A glutamate projects from a helix of the target, a nuclear transport factor 2 family protein from Pseudomonadota. Around it lie small hydrophobic side chains, a histidine, an aspartate and an arginine. The binder is a nanobody, numbered sequentially along its chain. All structures and effects on binding described here are computed, not measured.

Target sequence: MQNLPPVLVAYFDAANTQNVDAFVACFTPDAQVKDENSIHQGHENIAIWNRGVNKKYNCMHVVKSWDQTNGGADAGVEVSGTFPGSPVNLTFRFTLLDDKISALEIG

Starting nanobody: QVQLVESGGGLVRTGGSLRLSCAASGSISDMHWTKWYRQAPGLQREWIATILSSGSTLYASSVEGRFTGSRENEETVYLYLNNLEPEDTAVYYCEVFDLDDEAKYWGQGTQVTVSS

Backbone model:
């Protein structure tokens, strides 16, 4: 099995353990997360977003597949939580810069 | 009300070191970050470091390897400034960002002057 880049392993571990500091540390300071119609720019907004999702949905992430892309990785992720329709399969599209996440789009 | 006081600034020669501190008083949630910024005359304020709630630290590339942040306790963080250069001359500010209250607090700043 091909291994995820270390920063993405850290990302999913932080997400699953609800460790907001570790989660944010995976991102560049000016990183952008696009989740549906919402954009979260920078460490402060990403932290607010992650803490809010943790409190509201208590999500768990299981990476089902992933491919290296030009400049990052796309991961197929099963996301479960307390939201209606759980679990759901989503694509996490990561852009990496200097071994950190500079952009993430979830859809 | 949270009150922040920076201290430890001063005049130092090129290659010297200083320790800045940011001390907070008042009620802050257990999830808060301390950020350091600096502003040189005529320039925009520049983010230089973030000390996370865990004590982990993030740095701007301009200072990485020379500056070290640390959390002493829940109310106090330090920023160690090493190998200082004239370009580091600025007023240094700390900011506390409380994630739960989504609130920011600023100090008055402390002057660092690096001479040739």
């Amino acid at each position: 099995m091909q291994n995820l880049p270390p920063v993405l392993v850290a990302y999913f571990d932080a997400a699953n353990t609800q460790n907001v500091d570790a989660f944010v540390a995976c991102f560049t300071p000016d990183a952008q997360v696009k989740d549906e119609n919402s954009i979260h720019q920078g460490h402060e907004n990403i932290a607010i977003w992650n803490r809010g999702v943790n409190k509201k949905y208590n999500c768990m992430h299981v990476v089902k597949s992933w491919d290296q892309t030009n400049g990052g990785a796309d991961a197929g992720v099963e996301v479960s939580g307390t939201f209606p329709g759980s679990p759901v399969n989503l694509t996490f599209r990561f852009t990496l810069l200097d071994d950190k996440i500079s952009a993430l789009e979830i859809g | 009300q949270v009150q922040l006081v920076e201290s430890g600034g001063g005049l130092v020669r090129t290659g010297g070191s200083l320790r800045l501190s940011c001390a907070a008083s008042g009620s802050i949630s257990d999830m808060h970050w301390t950020k350091w910024y600096r502003q040189a005359p005529g320039l925009q304020r520049e983010w230089i470091a973030t000390i996370l709630s865990s004590g982990s630290t993030l740095y701007a590339s301009s200072v990485e390897g020379r500056f070290t942040g640390s959390r002493e306790n829940e109310e106090t963080v330090y920023l160690y400034l090493n190998n200082l250069e004239p370009e580091d001359t600025a007023v240094y500010y700390c900011e506390v960002f409380d994630l739960d209250d989504e609130a920011k607090y600023w100090g008055q700043g402390t002057q660092v002057t690096v001479s040739s």

The target's glutamate is Glu44, followed along the helix by Ala47, Ile48 and Arg51. Another helical stretch presents Val20, Asp21, Val24 and Ala25. Each design is made from, and compared with, the best sequence so far, called the reference. Substitutions always refer to the nanobody.

## Design 1: Glu102Met/Lys104Asn

In CDR3, Glu102 rests against the target's Ile48, and Lys104 forms a salt bridge with its Glu44. The prediction for Glu102Met/Lys104Asn is that binding is down. No reliable pose emerges. Methionine should suit an isoleucine neighbor, so the loss of lysine's charge is the more natural suspect, though the two are not separated.

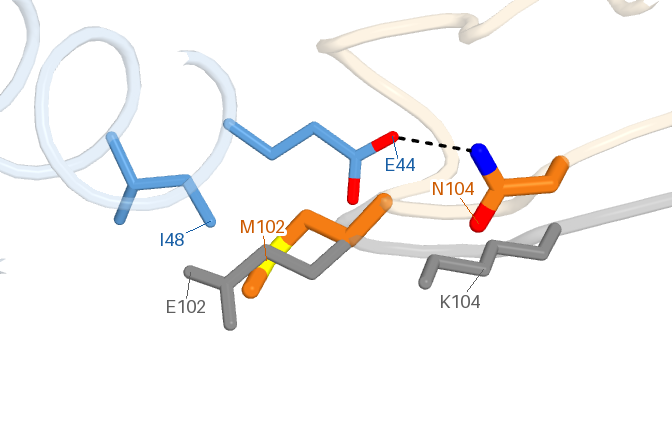
Glu102Met/Lys104Asn near Glu44 and Ile48, with old side chains in gray, new ones in orange and target residues in blue. These views use one predicted model apiece and draw its polar contacts as dashes; some don't hold up in repeat predictions, and the text doesn't count them.

## Design 2: Lys35Asn/Ser53Asn

Lys35 in CDR1 also pairs with the target's Glu44, while Ser53 in CDR2 hydrogen-bonds to Asp21 through backbone and side chain. Lys35Asn/Ser53Asn is classed as reducing predicted affinity. Its placement is uncertain. Short, neutral asparagine cannot replace a salt bridge, and it may fit poorly in the serine's place.

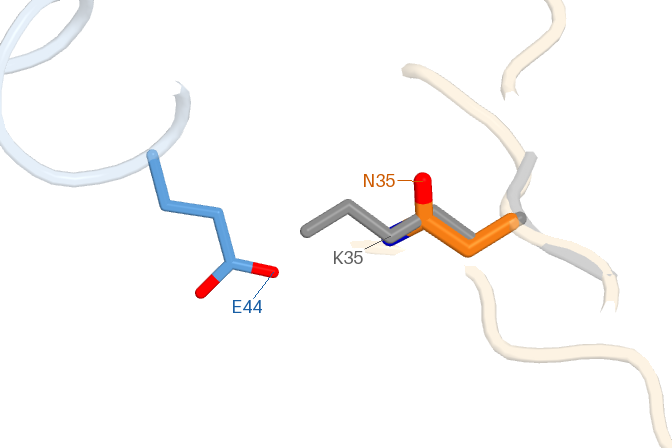
Lys35Asn beside the target's Glu44, with the variant overlaid on the earlier pose.

## Design 3: Leu52Ser/Ser54Asp

Both CDR2 residues meet the target's Asp21, Leu52 by packing and Ser54 by hydrogen bonding. Predicted affinity for Leu52Ser/Ser54Asp goes down. The complex cannot be modelled with confidence. Serine offers less packing surface and aspartate brings a like charge toward Asp21, so either could contribute.

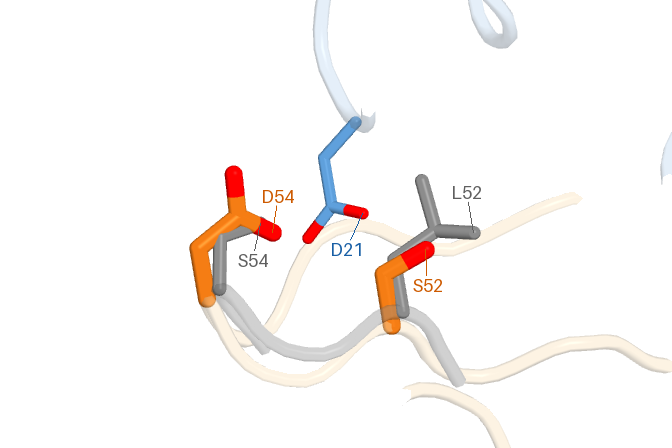
Leu52Ser/Ser54Asp at the target's Asp21, superposed on the earlier pose.

## Design 4: Trp33Phe/Ser54Asp

Trp33 in CDR1 lies across the target's Val24, His43, Glu44 and Ala47 and hydrogen-bonds to Asp21, which is also Ser54's partner. Trp33Phe/Ser54Asp is predicted to be on par with the reference, which stays in place.

Phe33 keeps the packing without the hydrogen bond, and Asp54 sits near the like-charged Asp21. Ser53 loses its backbone bond and Leu58 leaves the target's Ala25, while Lys104 gains packing against Glu44. An aromatic face seems to supply much of what position 33 needs, and Asp54 is tolerable in this combination.

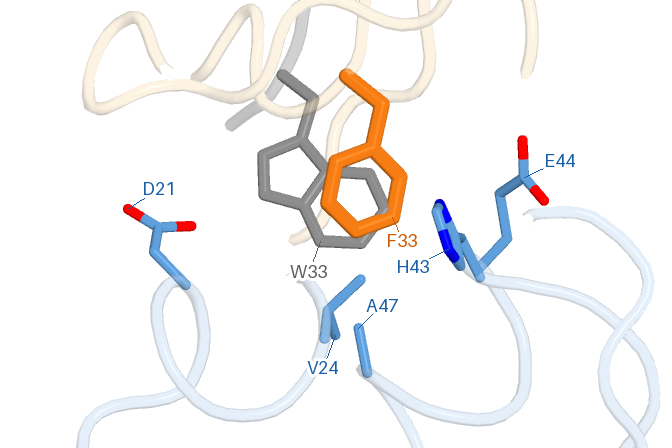
Trp33Phe among the target's Asp21, Val24, His43, Glu44 and Ala47.

## Design 5: Leu52Phe/Lys104Arg

Leu52 leans on the target's Asp21, and Lys104 pairs with Glu44. Leu52Phe/Lys104Arg should, by the calculation, bind less tightly than the reference. It finds no convincing pose. Both replacements keep their chemical class but add bulk, so crowding is a possible cause.

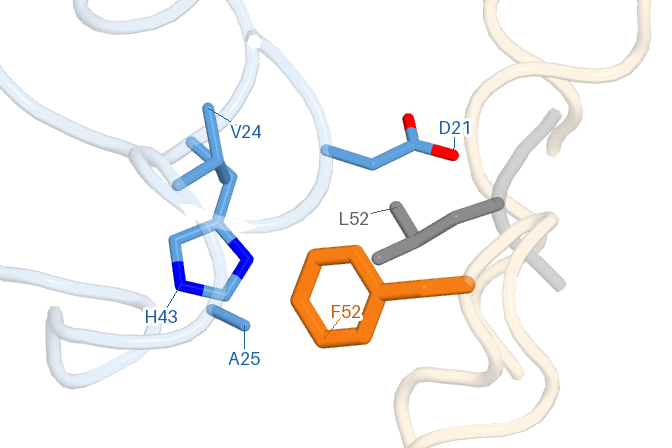
Leu52Phe with the target's Asp21, Val24, Ala25 and His43.

## Design 6: Trp33Phe/Glu102Lys

Trp33 covers the patch from the target's Val24 to Ala47 and bonds to Asp21, while Glu102 touches Ile48. The computed call for Trp33Phe/Glu102Lys is that binding is flat, and the reference is retained. Phe33 again preserves the packing, and Lys102 still meets Ile48. That contact probably uses the hydrocarbon stem of the side chain, which would explain why the charge can be reversed.

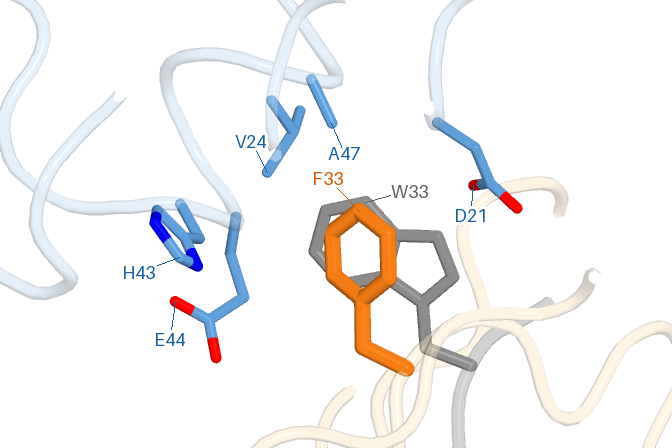
Trp33Phe shown against Asp21, Val24, His43, Glu44 and Ala47 of the target.

## Design 7: Lys35Arg/Ser54Asp/Glu95Ser

Lys35 pairs with the target's Glu44, Ser54 bonds to Asp21, and Glu95 in CDR3 holds a negative charge close to Glu44. Lys35Arg/Ser54Asp/Glu95Ser is predicted to be affinity-reducing. No dependable pose results. Keeping a cation while removing a repulsion looks reasonable, and the contacts do not explain the decline.

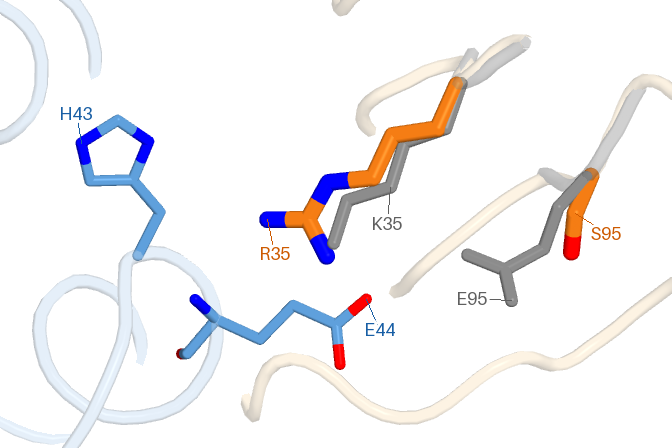
Lys35Arg and Glu95Ser near the target's His43 and Glu44, laid over the earlier pose.

## Design 8: Ser53Arg/Leu99Phe

Ser53 bonds to the target's Asp21, and Leu99 in CDR3 touches Ala47. Computed affinity for Ser53Arg/Leu99Phe falls. The binding geometry is left unresolved. Arginine complements aspartate in charge, but it may be too long for a loop whose backbone already reaches that residue. The larger ring at 99 may also interfere.

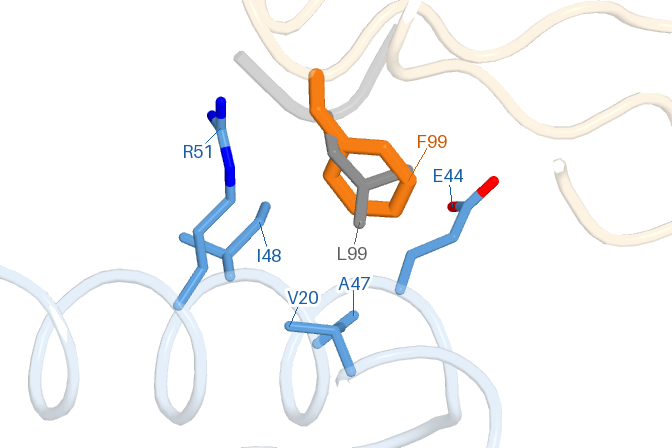
Leu99Phe with the target's Val20, Glu44, Ala47, Ile48 and Arg51.

## Design 9: Trp33Asn/Ser54Arg/Lys104Asp

Trp33 provides broad packing, Ser54 bonds to the target's Asp21, and Lys104 pairs with Glu44. In the model, Trp33Asn/Ser54Arg/Lys104Asp is likely looser than the reference. It has no trustworthy pose. Removing the aromatic ring and putting an acid in place of Glu44's partner are both plausible causes.

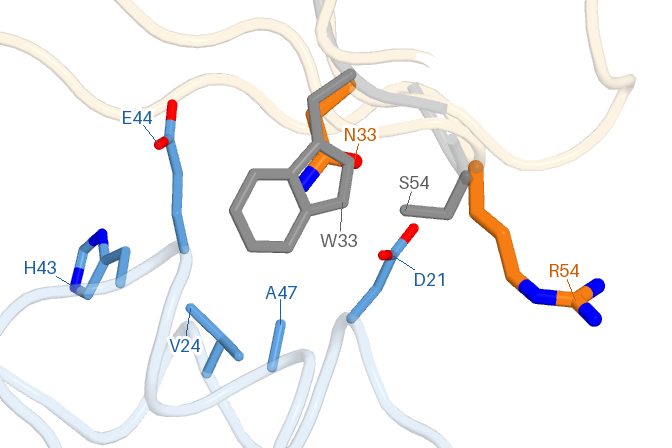
Trp33Asn and Ser54Arg on the earlier pose, with the target's Asp21, Val24, His43, Glu44 and Ala47.

## Design 10: Leu58Arg/Glu95Asp

Leu58 in CDR2 rests on the target's Ala25, and Glu95 lies near Glu44. Leu58Arg/Glu95Asp is expected to bind less tightly than the reference. Its orientation is uncertain. Arginine is probably a poor match for alanine's methyl group, and aspartate retains the negative charge at 95.

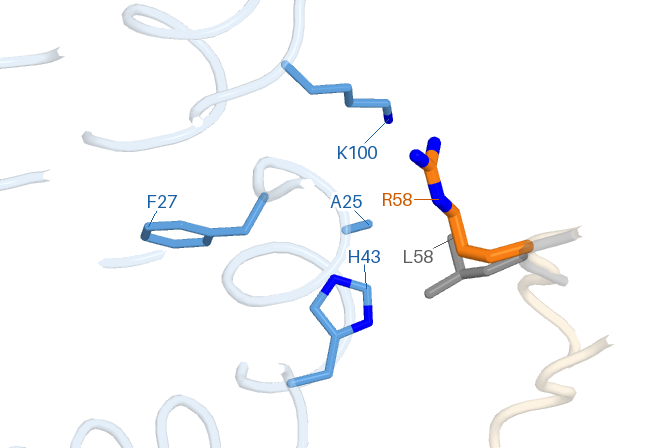
Leu58Arg overlaid on the earlier pose, near the target's Ala25, Phe27, His43 and Lys100.

## Design 11: Met31Pro/Glu95Asn

Met31 in CDR1 touches the target's Val20, and Glu95 faces the like charge of Glu44. The prediction for Met31Pro/Glu95Asn is that binding is up by a large margin, and this design becomes the reference.

Pro31 lies against the target's Arg51, and Asn95 only grazes Glu44. Ser54 gives up its side-chain bond to Asp21. Relief of repulsion is an attractive explanation, but Glu95Ser also removed the charge in design 7 without rescuing that combination. Asparagine may fit better, or proline may help by stiffening CDR1.

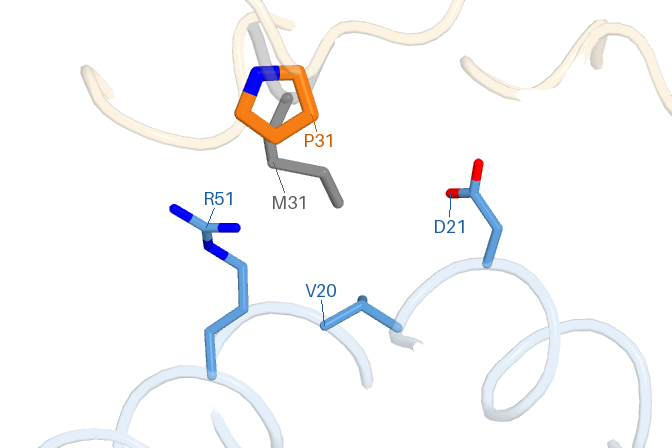
Met31Pro with the target's Val20, Asp21 and Arg51.

## Design 12: Ser53Val/Lys104Leu

In the new reference, Ser53 bonds to the target's Asp21 through its backbone, and Lys104 still pairs with Glu44. Ser53Val/Lys104Leu is classed as strongly reducing predicted affinity. No credible pose is found. Leucine cannot form the salt bridge, and branched valine may disturb the CDR2 backbone.

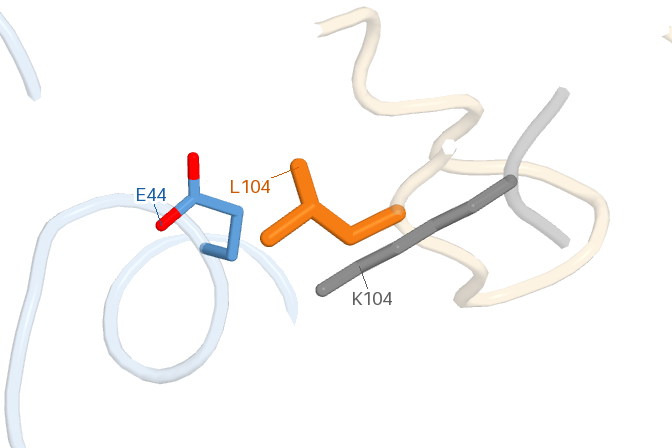
Lys104Leu beside the target's Glu44.

## Design 13: Ser54Glu/Leu99Gln

Ser54 makes a backbone bond to the target's Asp21, and Leu99 now lies against Val20 and Arg51. Predicted affinity for Ser54Glu/Leu99Gln drops sharply. The nanobody cannot be placed reliably. Glutamine may weaken a hydrophobic contact. Charge alone at 54 is a less persuasive cause, since aspartate was tolerated there in design 4.

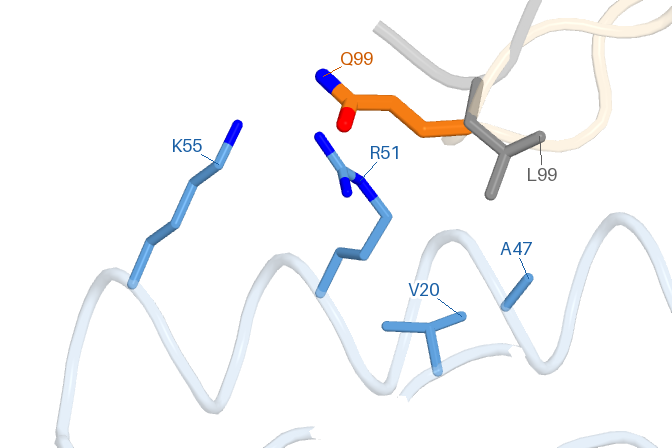
Leu99Gln superposed on the earlier pose, with the target's Val20, Ala47, Arg51 and Lys55.

## Design 14: Trp33Tyr/Leu52Glu/Ser54Gly

Trp33, Leu52 and Ser54 all contact the target's Asp21, and Trp33 also covers the neighboring patch. The model rates Trp33Tyr/Leu52Glu/Ser54Gly as likely looser than the reference. The pose changes: Tyr33 meets the target's Asn37, while Glu52 and Gly54 make no lasting contact. Altering these neighbors together probably undoes the grip on Asp21, even with a ring at 33.

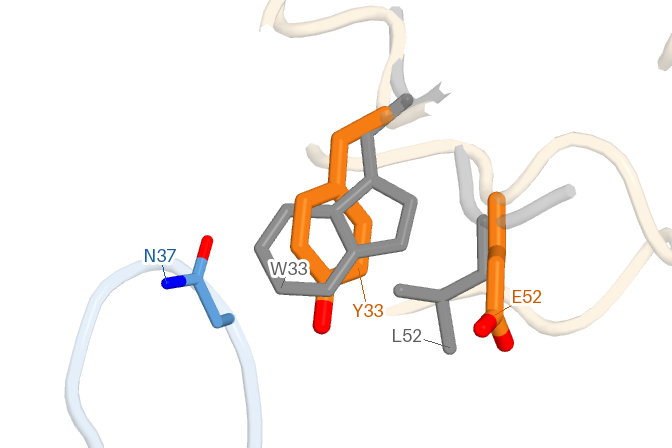
Trp33Tyr and Leu52Glu with the target's Asn37, the old binder laid onto the new pose.

## Design 15: Leu52Asn/Lys104Asn

Leu52 packs against the target's Asp21, and Lys104 bridges to Glu44. Leu52Asn/Lys104Asn should, as modelled, bind less tightly than the reference.

Asn52 still touches Asp21, and Asn104 makes a neutral hydrogen bond to Glu44. Leu99 gains contact with the target's Ile48, but Pro31 leaves Arg51, and Trp33 loses His43 and Glu44. The weaker electrostatic pairing and reduced aromatic packing may both matter.

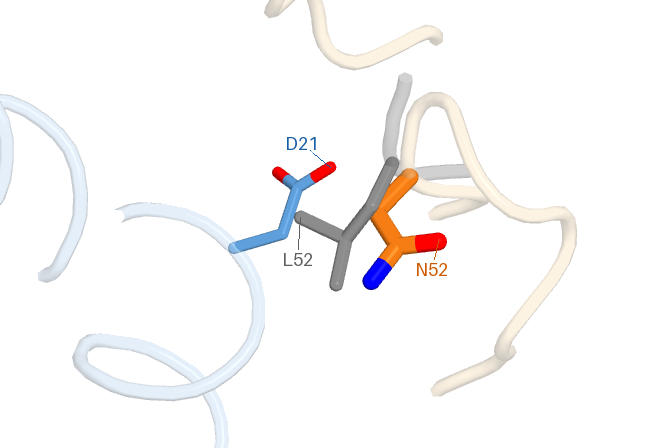
Leu52Asn beside the target's Asp21.

## Design 16: Pro31Ala/Phe97Leu

Pro31 touches the target's Arg51, and Phe97 in CDR3 covers Glu44 and Ile48. The computed call for Pro31Ala/Phe97Leu is that binding is down.

Both replacements keep those partners. The nanobody's Asp30 gains a salt bridge to Arg51, and Ser54 regains its side-chain bond to Asp21. However, framework residue Trp47 leaves the target's Pro29, and Leu58 leaves Ala25. The smaller side chains may shift the nanobody, costing more in packing than the polar contacts repay.

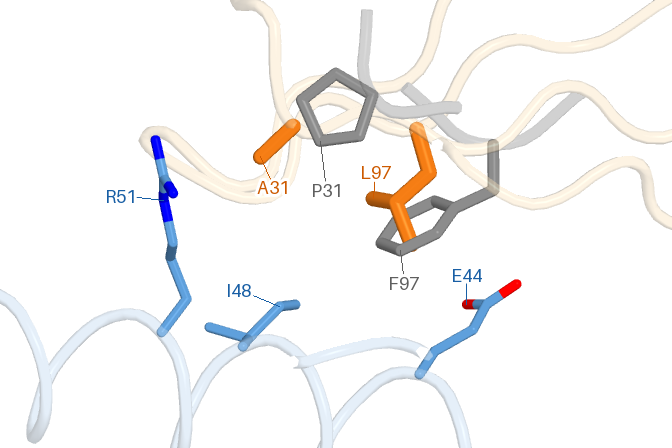
Pro31Ala/Phe97Leu with the target's Glu44, Ile48 and Arg51.

## Design 17: Pro31Lys/Lys35Arg

Pro31 rests on the target's Arg51, and Lys35 pairs with Glu44. Pro31Lys/Lys35Arg is predicted to be affinity-enhancing, and it becomes the reference.

Arg35 keeps the salt bridge, while Lys31 has no stable contact, so proline is dispensable here. Leu99 gains a backbone hydrogen bond to Arg51, and Lys104 adds packing against Glu44. Arginine's broad guanidinium group may suit the carboxylate, but its appearance in the weaker design 7 suggests that any benefit depends on the accompanying residues.

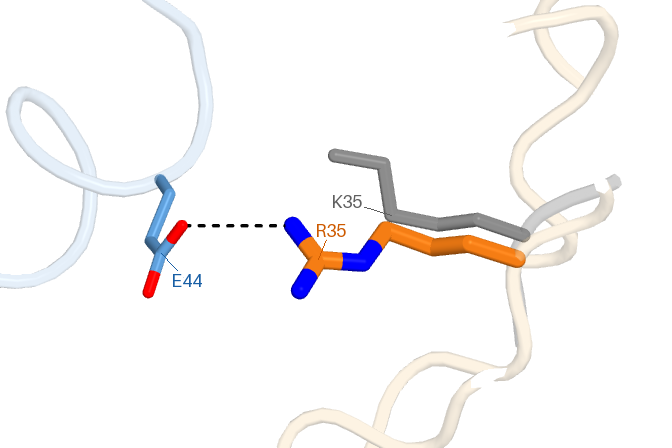
Lys35Arg beside the target's Glu44.

## Design 18: Ser54Asp/Thr57Val/Asp101Thr

Ser54 bonds to the target's Asp21 through its backbone, while Thr57 in CDR2 and Asp101 in CDR3 have no persistent target contact. Predicted affinity for Ser54Asp/Thr57Val/Asp101Thr goes up, and all three substitutions are kept.

Asp54 retains the backbone bond and packs against Asp21 despite their like charges. Val57 and Thr101 remain without steady partners. The contacts do not clearly explain the gain, which may involve loop shape.

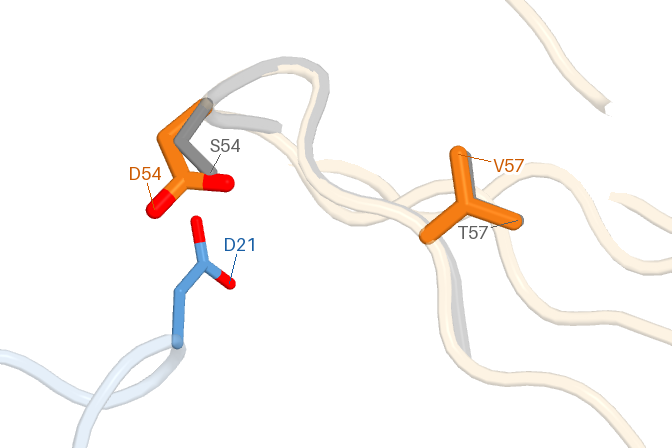
Ser54Asp and Thr57Val, with the target's Asp21.

## What the target asks of a binder

Design 18 is the best overall, with a confidently modelled interface and predicted binding far stronger than at the start. It carries Met31Lys/Lys35Arg/Ser54Asp/Thr57Val/Glu95Asn/Asp101Thr.

Final nanobody: QVQLVESGGGLVRTGGSLRLSCAASGSISDKHWTRWYRQAPGLQREWIATILSDGSVLYASSVEGRFTGSRENEETVYLYLNNLEPEDTAVYYCNVFDLDTEAKYWGQGTQVTVSS

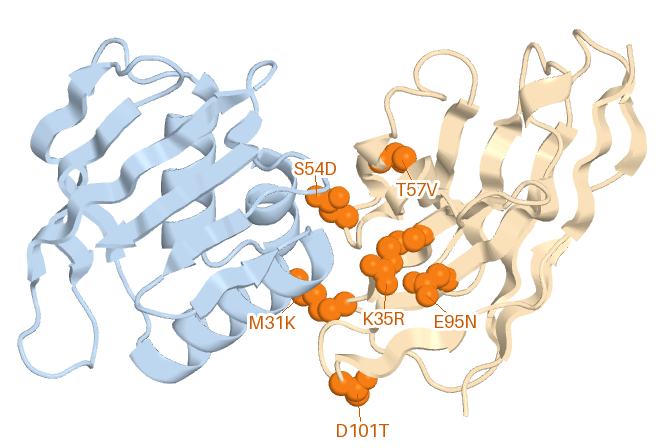
The final complex, with the target in pale blue, the nanobody in pale orange and side chains that differ from the start as orange spheres.

The predictions favor surrounding the target's Glu44 with positive charge from the nanobody's Arg35 and Lys104, with neutral Asn95 nearby. They favor tryptophan at 33, or phenylalanine as a substitute, over Val24, His43, Glu44 and Ala47, together with Phe97 over Glu44 and Ile48. The target's Asp21 is held by Trp33, Leu52 and the backbone at 53 and 54, where serine at 53 is the safest choice.

At the edges, the favored binder places Trp47 on the target's Pro29, Leu58 on Ala25, and Leu99 and Asp100 at Arg51, the latter in a salt bridge. Position 102 appears to accept either charge on a long side chain, and position 31 needs no contact.

Because every substitution was made alongside others, the cautions are inferences. The predictions argue against replacing Lys104, enlarging Ser53, removing the ring at 33 or 97, and exchanging the leucines at 52, 58 and 99 for polar or bulkier residues.